# Designing a minibinder against ribonuclease VapC

How does a small protein grip a surface that is both oily and highly charged? This site on ribonuclease VapC from Alphaproteobacteria mixes hydrophobic side chains with arginines and glutamates, so a binder has to cover nonpolar surface without stranding charges away from water.

The target sequence is: MRFLVDTNVISEIRKRERADPNVIRWVSQTPAEDIGTSVLVLAEIRRGIELKRRNDPLQAKSLDRWFSQMRARLADRVIPIDETTAETLAILGIPNPLPLIDSLLAATAKVHGLTLVTRNITDIAATGVSLLDPFAAS

The starting binder, a helical protein of 84 residues, is: MSEEEQRKMMKELFKILKELASVPDEEERKEKIREKIEELKEESDDEGNELLVEILESMYNSESPGFFFLLIKMILEDEEDEDE

Modelled complex:
């Protein structure tokens, strides 16, 4: 596993023909075993589905099936947050604090020696974490 | 490439992927990918066809075609009845 993908990358592919072609290119060129994510990303996706359920329960049911299948296929490539990651998080916010989710993703990537795949390069670059923006033109 | 041309290219891409996802035999699927690559290369070189060829070539040459095939199969399963 080389890459930790964020919520935006995973959700982009579900857009089908409306997806960003640069994201589609990157995903098509990357071996499946190299792609993982964080439990935080799964939580963000679940929260989005539950918010959708309030207004559009049929679409939420479709998203439930998609989420379950995606989760099953990721299997052991979903990284939890442990004490080491929490301690790394505290250091990354010095001197410039980051939003909590971005900090946790960056800390996870740093602890596991991964490249964080995200659109949000600007705020995270100062941490020194390896970054890749799959929305950027190649 | 214009936004209209990009949308047309992405629609064509997903049409191809849906056809490939319906082919259960891996060797038959790879042969269909190769045939489509050849068809696109015989057309005019434009940015849309170049990107399609790039994506299809990466899929043809990969034994593990990345997260993308996994997600396409999940999209197709969402369109099917659950009692099968």
């Amino acid at each position: 596993m080389r890459f930790l993908v964020d919520t935006n990358v995973i959700s982009e592919i579900r857009k089908r023909e409306r997806a960003d072609p640069n994201v589609i290119r990157w995903v098509s060129q990357t071996p499946a075993e190299d792609i993982g994510t964080s439990v935080l990303v799964l939580a963000e996706i679940r929260r989005g589905i539950e918010l959708k359920r309030r207004n559009d329960p049929l679409q939420a049911k479709s998203l439930d099936r998609w989420f379950s299948q995606m989760r099953a296929r990721l299997a052991d490539r979903v990284i939890p947050i442990d004490e080491t990651t929490a301690e790394t998080l505290a250091i990354l916010g010095i001197p410039n604090p980051l939003p909590l989710i971005d900090s946790l993703l960056a800390a996870t990537a740093k602890v596991h020696g991964l490249t964080l795949v995200t659109r949000n390069i600007t705020d995270i670059a100062a941490t020194g974490v390896s970054l890749l923006d799959p929305f950027a033109a190649s | 490439m214009s936004e209209e041309e990009q949308r047309k290219m992405m629609k064509e891409l997903f049409k191809i992927l849906k056809e490939l996802a319906s082919v259960p035999d891996e060797e038959e699927r790879k042969e269909k990918i190769r045939e489509k690559i050849e068809e696109l290369k015989e057309e005019s070189d434009d940015e849309g066809n170049e990107l399609l060829v790039e994506i299809l070539e990466s899929m043809y040459n990969s034994e593990s075609p990345g997260f993308f095939f996994l997600l396409i199969k999940m999209i197709l399963e969402d369109e099917e009845d659950e009692d099968e």

All structures here are computed, and every effect on binding is a prediction drawn from them, not a measurement. Mutations always refer to the binder, and each design is compared with the working design, the best so far.

## L51Y, S62N and D78N

How does binding shift, if at all, with L51Y, S62N and D78N? Predicted binding rises sharply, and this becomes the working design. In helix 3, L51 only grazes target P21 and R25, whereas tyrosine rests against both and hydrogen-bonds to the P21 backbone. Loop residue N62 brushes target S28, and N78 gives up a salt bridge to target R14. The tyrosine is a plausible contributor, but its effect is not isolated.

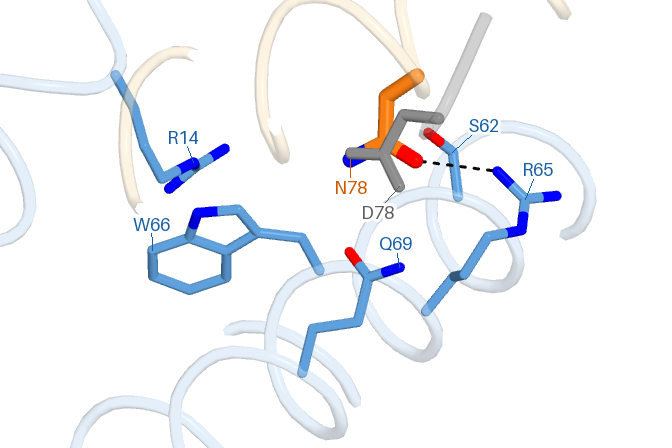
D78N near target R14, S62, R65 and W66, with the old side chain gray, the new one orange and target residues blue. Throughout, dashed lines are the polar contacts of just the one model drawn; the text follows the consensus of the predictions, so the two can differ.

## Q6R and I75A

Is it true that Q6R and I75A change binding very little? No, predicted binding improves, and both are kept. Position 6 in helix 1 still meets target P21, and position 75 in helix 4 still meets target I13, R14 and R16. Elsewhere, binder F14 reaches target I24 and binder N62 bonds to the target S28 backbone. The smaller alanine may let the binder settle differently.

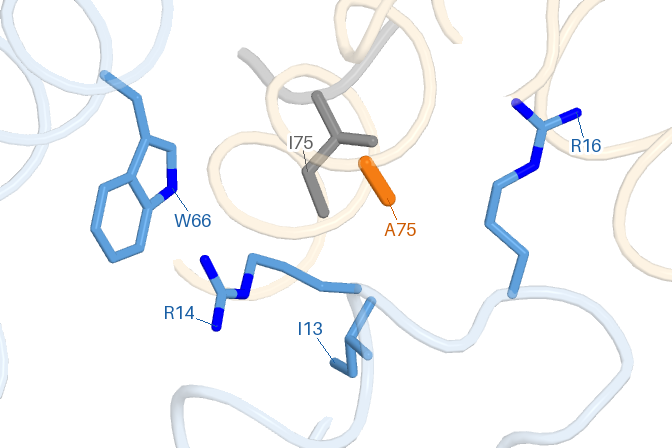
I75A beside target I13, R14, R16 and W66.

## F67G, M74F and E77R

Is the design with F67G, M74F and E77R worth pursuing? No, it is predicted to bind worse and is dropped. All three lie in helix 4. Glycine cannot replace the F67 ring against target A32, I35 and L74, and F74 loses methionine's contact with target W66. R77 finds no lasting partner, and the binder shifts. Lost hydrophobic contact is a likely cause.

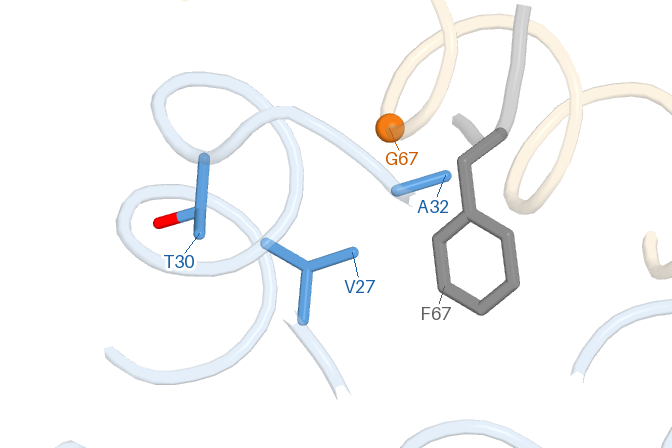
F67G near target V27, T30 and A32, with the old binder overlaid on the new pose.

## Y51L and F68Q

Do Y51L and F68Q weaken the binder? Yes, greatly, by prediction, so neither is kept. Leucine still touches target P21 and R25 but cannot make tyrosine's hydrogen bond. In helix 4, F68 covers target I13, I24, V27 and S28, while glutamine offers only a hydrogen bond to the S28 backbone, probably poor compensation on so oily a patch.

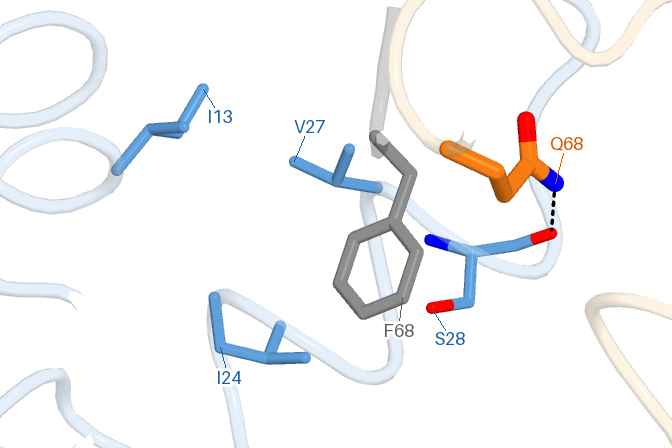
F68Q beside target I13, I24, V27 and S28.

## E63K and E79A

What do E63K and E79A mean for binding? They enhance predicted binding and join the working design. Neither loop glutamate has a steady partner. K63 now lies against target P31 and forms a salt bridge with target E33, replacing a like charge with a complementary one. A79 nestles against target R16, and neighboring binder N78 gains a backbone hydrogen bond to target R14.

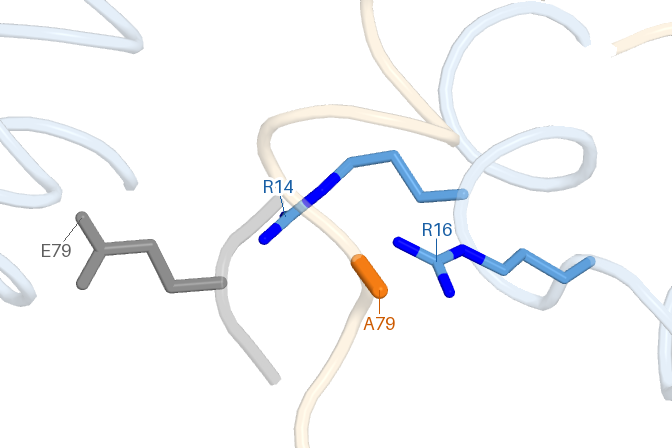
E79A near target R14 and R16, with the old binder overlaid on the new pose.

## K11Y, F67D and L71M

Which way does binding move with K11Y, F67D and L71M? It falls steeply in the prediction, and the design is set aside. In helix 1, Y11 retains little of lysine's contact with target E17, while M71 meets target I13 as leucine does. D67 gains a salt bridge to target R73 but abandons target I35 and L74, again suggesting a need for nonpolar bulk there.

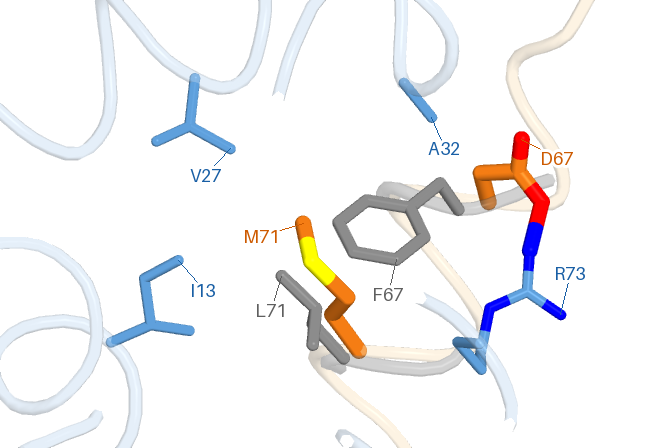
F67D and L71M near target I13, V27, A32 and R73, with the old binder overlaid on the new pose.

## F14H and K63F

Is binding nearly unchanged by F14H and K63F? No, predicted binding deteriorates badly, and both are rejected. The more polar histidine keeps target R16 but loses target I24. F63 loses lysine's hold on target P31 and E33. The binder also moves, and its N62 no longer bonds to the target backbone, so the harm may spread beyond the mutated sites.

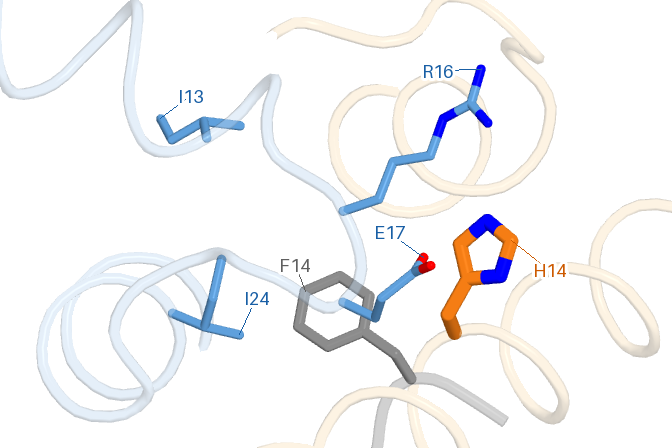
F14H beside target I13, R16, E17 and I24.

## I55N and N78H

Are I55N and N78H worth taking further? No, the modeled binding is worse. In helix 3, I55 presses against target I24 and R25, which the polar asparagine only skims. H78 preserves hydrogen bonds to target R14 and S62 but loses target Q59. Either loss could account for the decline.

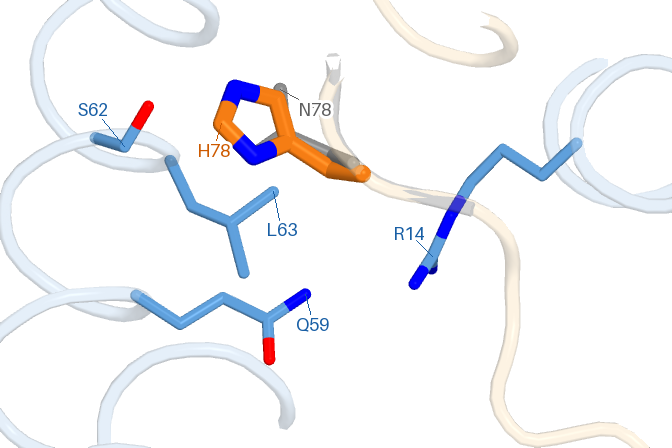
N78H beside target R14, Q59, S62 and L63.

## M10W and N62S

Do M10W and N62S make a weaker binder? Yes, far weaker by prediction, and the pair is discarded. The model cannot place this binder reliably, so its contacts are unknown. In the working design, M10 in helix 1 fits against target E17, A19 and P21, and N62 bonds to the backbone of target S28 and T30. Tryptophan may be too bulky, or serine too short.

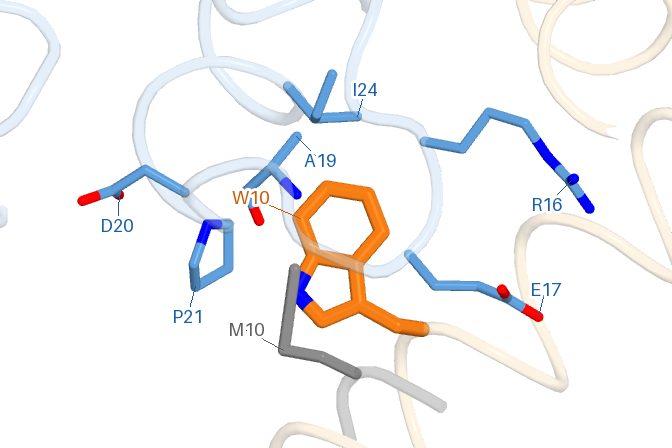
M10W near target R16, E17, A19, P21 and I24.

## I55L and G66K

What is the consequence of I55L and G66K? Predicted binding is reduced, so the working design stands. Leucine meets target I24 and R25 as isoleucine does. K66 in helix 4 lies against target R73, which glycine hardly reaches, and the salt bridge from binder K63 to target E33 disappears. Bringing positive charges together may contribute.

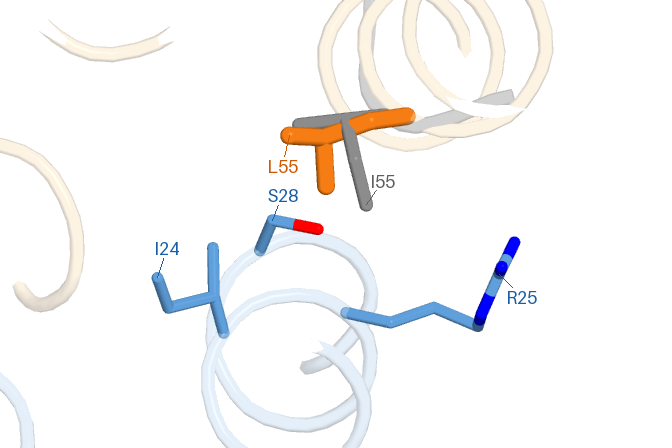
I55L beside target I24, R25 and S28.

## M59T and S64D

How does binding respond to M59T and S64D? Predicted binding goes up, and both are carried forward. Position 59 in helix 3 only brushes target S28 either way. Loop residue D64 keeps the backbone hydrogen bond with target A32 and trades serine's bond to target E33 for a salt bridge with target R73. That charge pairing is the likeliest explanation.

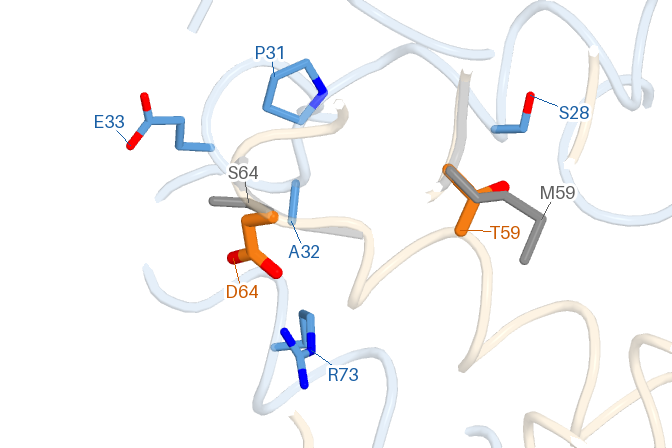
S64D and M59T near target S28, P31, A32, E33 and R73.

## M10R and N62S

Is it true that M10R and N62S hardly matter? No, predicted binding drops sharply, and neither is retained. Arginine bonds to the target E17 backbone but leaves target A19, P21 and I24, which methionine covers. S62 loses asparagine's bonds to target S28 and T30. Since N62S accompanies both mutations of M10, their effects cannot be separated.

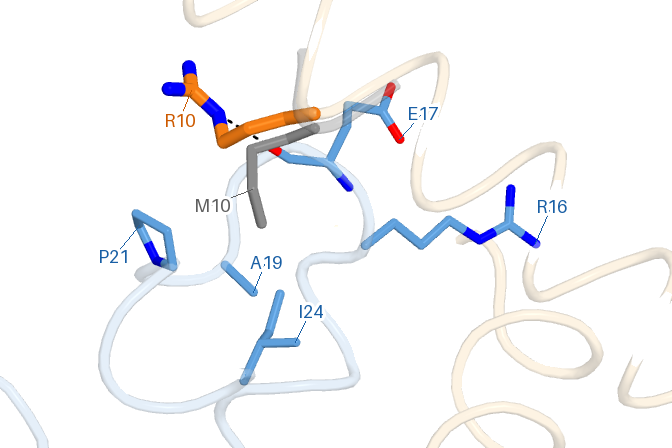
M10R beside target R16, E17, A19, P21 and I24.

## L70D and L76I

Do L70D and L76I merit pursuit? Not for predicted binding, which is about the same, so they are not adopted. In helix 4, L70 touches target W66, Q69, M70 and R73. Aspartate keeps only R73, but adds a salt bridge that may offset the loss. Position 76 stays at the fringe of target R16.

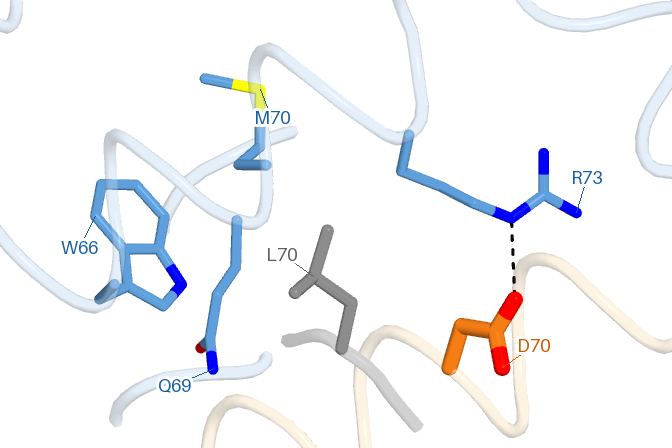
L70D beside target W66, Q69, M70 and R73.

## G66P and M74L

Is the binder weakened by G66P and M74L? Yes, severely in the prediction, and both are dropped. P66 loses glycine's faint contact with target R73. L74 keeps target W66 but exchanges target R14 for Q69. These modest changes do not explain so large a fall, though proline might distort helix 4.

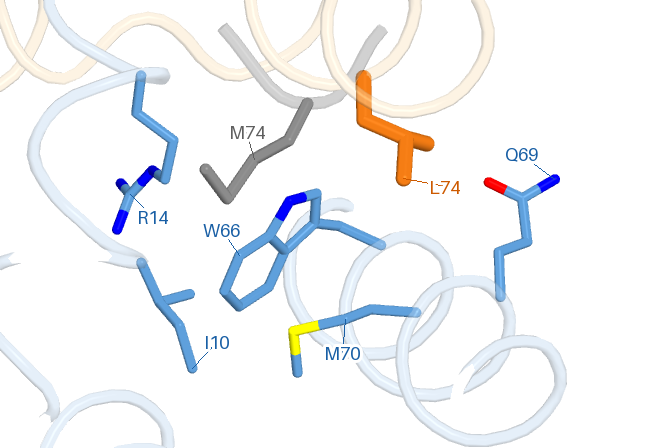
M74L near target I10, R14, W66, Q69 and M70.

## F68L and D83A

What follows from F68L and D83A? Predicted binding is essentially unaltered, and the working design stays. Leucine loses target I24 but still covers target V27 and S28, suggesting that a nonpolar side chain can serve without a ring. Near the binder's tail, A83 gives up only a glancing contact with target R18.

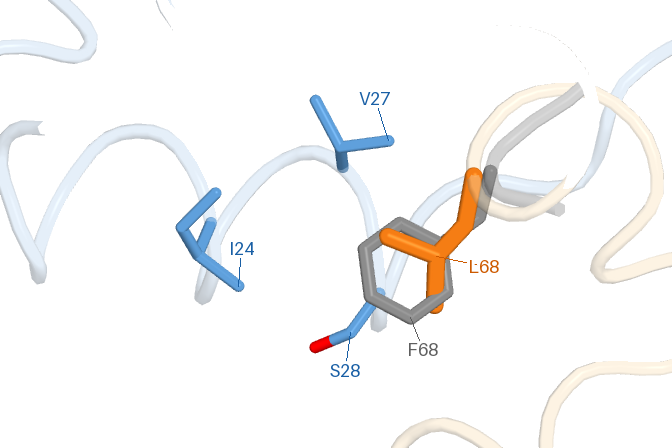
F68L beside target I24, V27 and S28.

## S58L and L70D

Does binding shift with S58L and L70D? The prediction shows no real shift, so neither is kept. In helix 3, L58 keeps target Q29 and swaps target S28 for R25. D70 again trades broad contact for a salt bridge with target R73, supporting the idea that either chemistry suits this position.

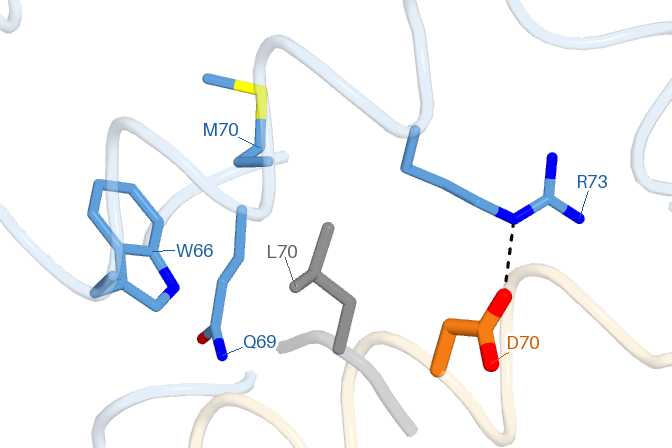
L70D near target W66, Q69, M70 and R73.

## R6K and Y51R

Is it true that R6K and Y51R change binding very little? Yes, according to the prediction, and the working design remains. Lysine meets target P21 as arginine does. R51 loses tyrosine's bond to the P21 backbone and sits near the like charge of target R25, but hydrogen-bonds to target N22, which may compensate.

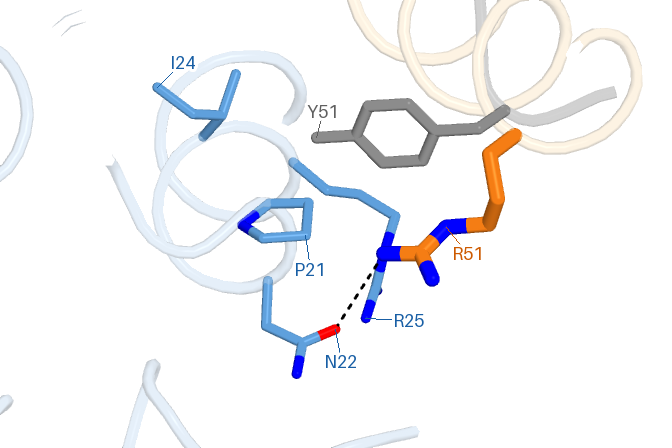
Y51R beside target P21, N22, I24 and R25.

## K63Q, F68S and L76P

Is the design with K63Q, F68S and L76P worth pursuing? No, its predicted binding is far worse, and it is rejected. Q63 loses target P31 and the salt bridge to target E33. S68 leaves target I24, V27 and S28, making only a backbone hydrogen bond with target R73 as the binder shifts. P76 grazes target Q59 instead of R16 and may disrupt helix 4. All three could contribute.

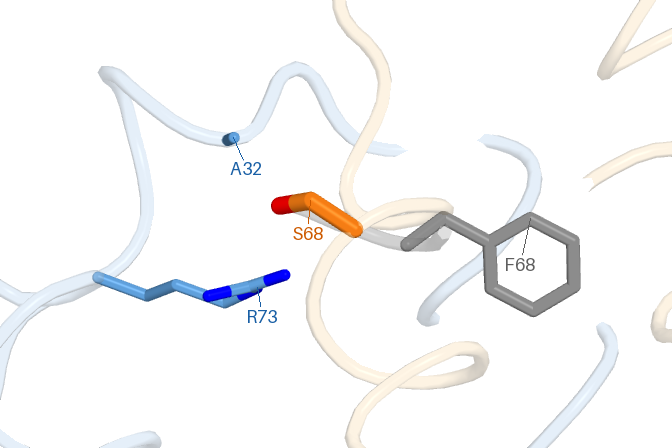
F68S near target A32 and R73, with the old binder overlaid on the new pose.

## What does this target want from a binder?

The best design carries Q6R, L51Y, M59T, S62N, E63K, S64D, I75A, D78N and E79A. It is predicted to bind far better than the start, with a confidently modeled interface.

Its sequence is: MSEEERRKMMKELFKILKELASVPDEEERKEKIREKIEELKEESDDEGNEYLVEILESTYNNKDPGFFFLLIKMALENAEDEDE

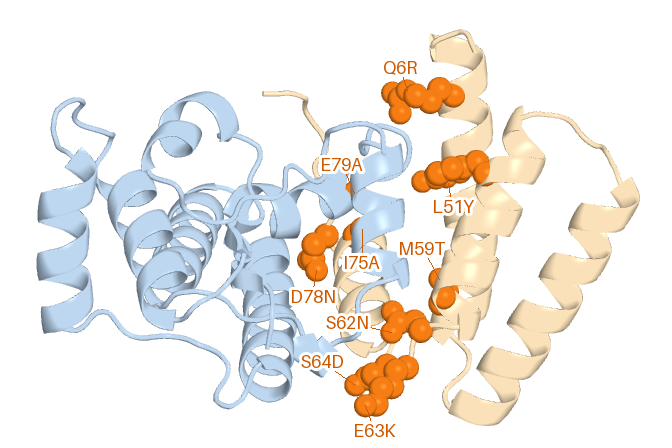
The final complex, with the target pale blue, the binder pale orange and side chains that differ from the start as orange spheres.

Because mutations come in groups, the preferences at single positions are inferences. The predictions favor a hydrophobic center: binder M10, F14, I55 and F68 around target I24, binder F67 against target A32, I35 and L74, and binder L71 and M74 by target I13 and W66, respectively. Leucine appears acceptable at 68, and alanine suffices at 75.

Around that center, they favor well-placed polar groups. Binder N62 bonds to the target backbone, binder K63 and D64 pair with target E33 and R73, and binder N78 and A79 sit by target R14 and R16. Position 51 accepts tyrosine or arginine, both hydrogen-bond donors, and position 70 accepts leucine or aspartate.

The predictions disfavor designs that put polar residues or glycine in the hydrophobic center, shorten N62, remove the charge of K63 or introduce proline into helix 4.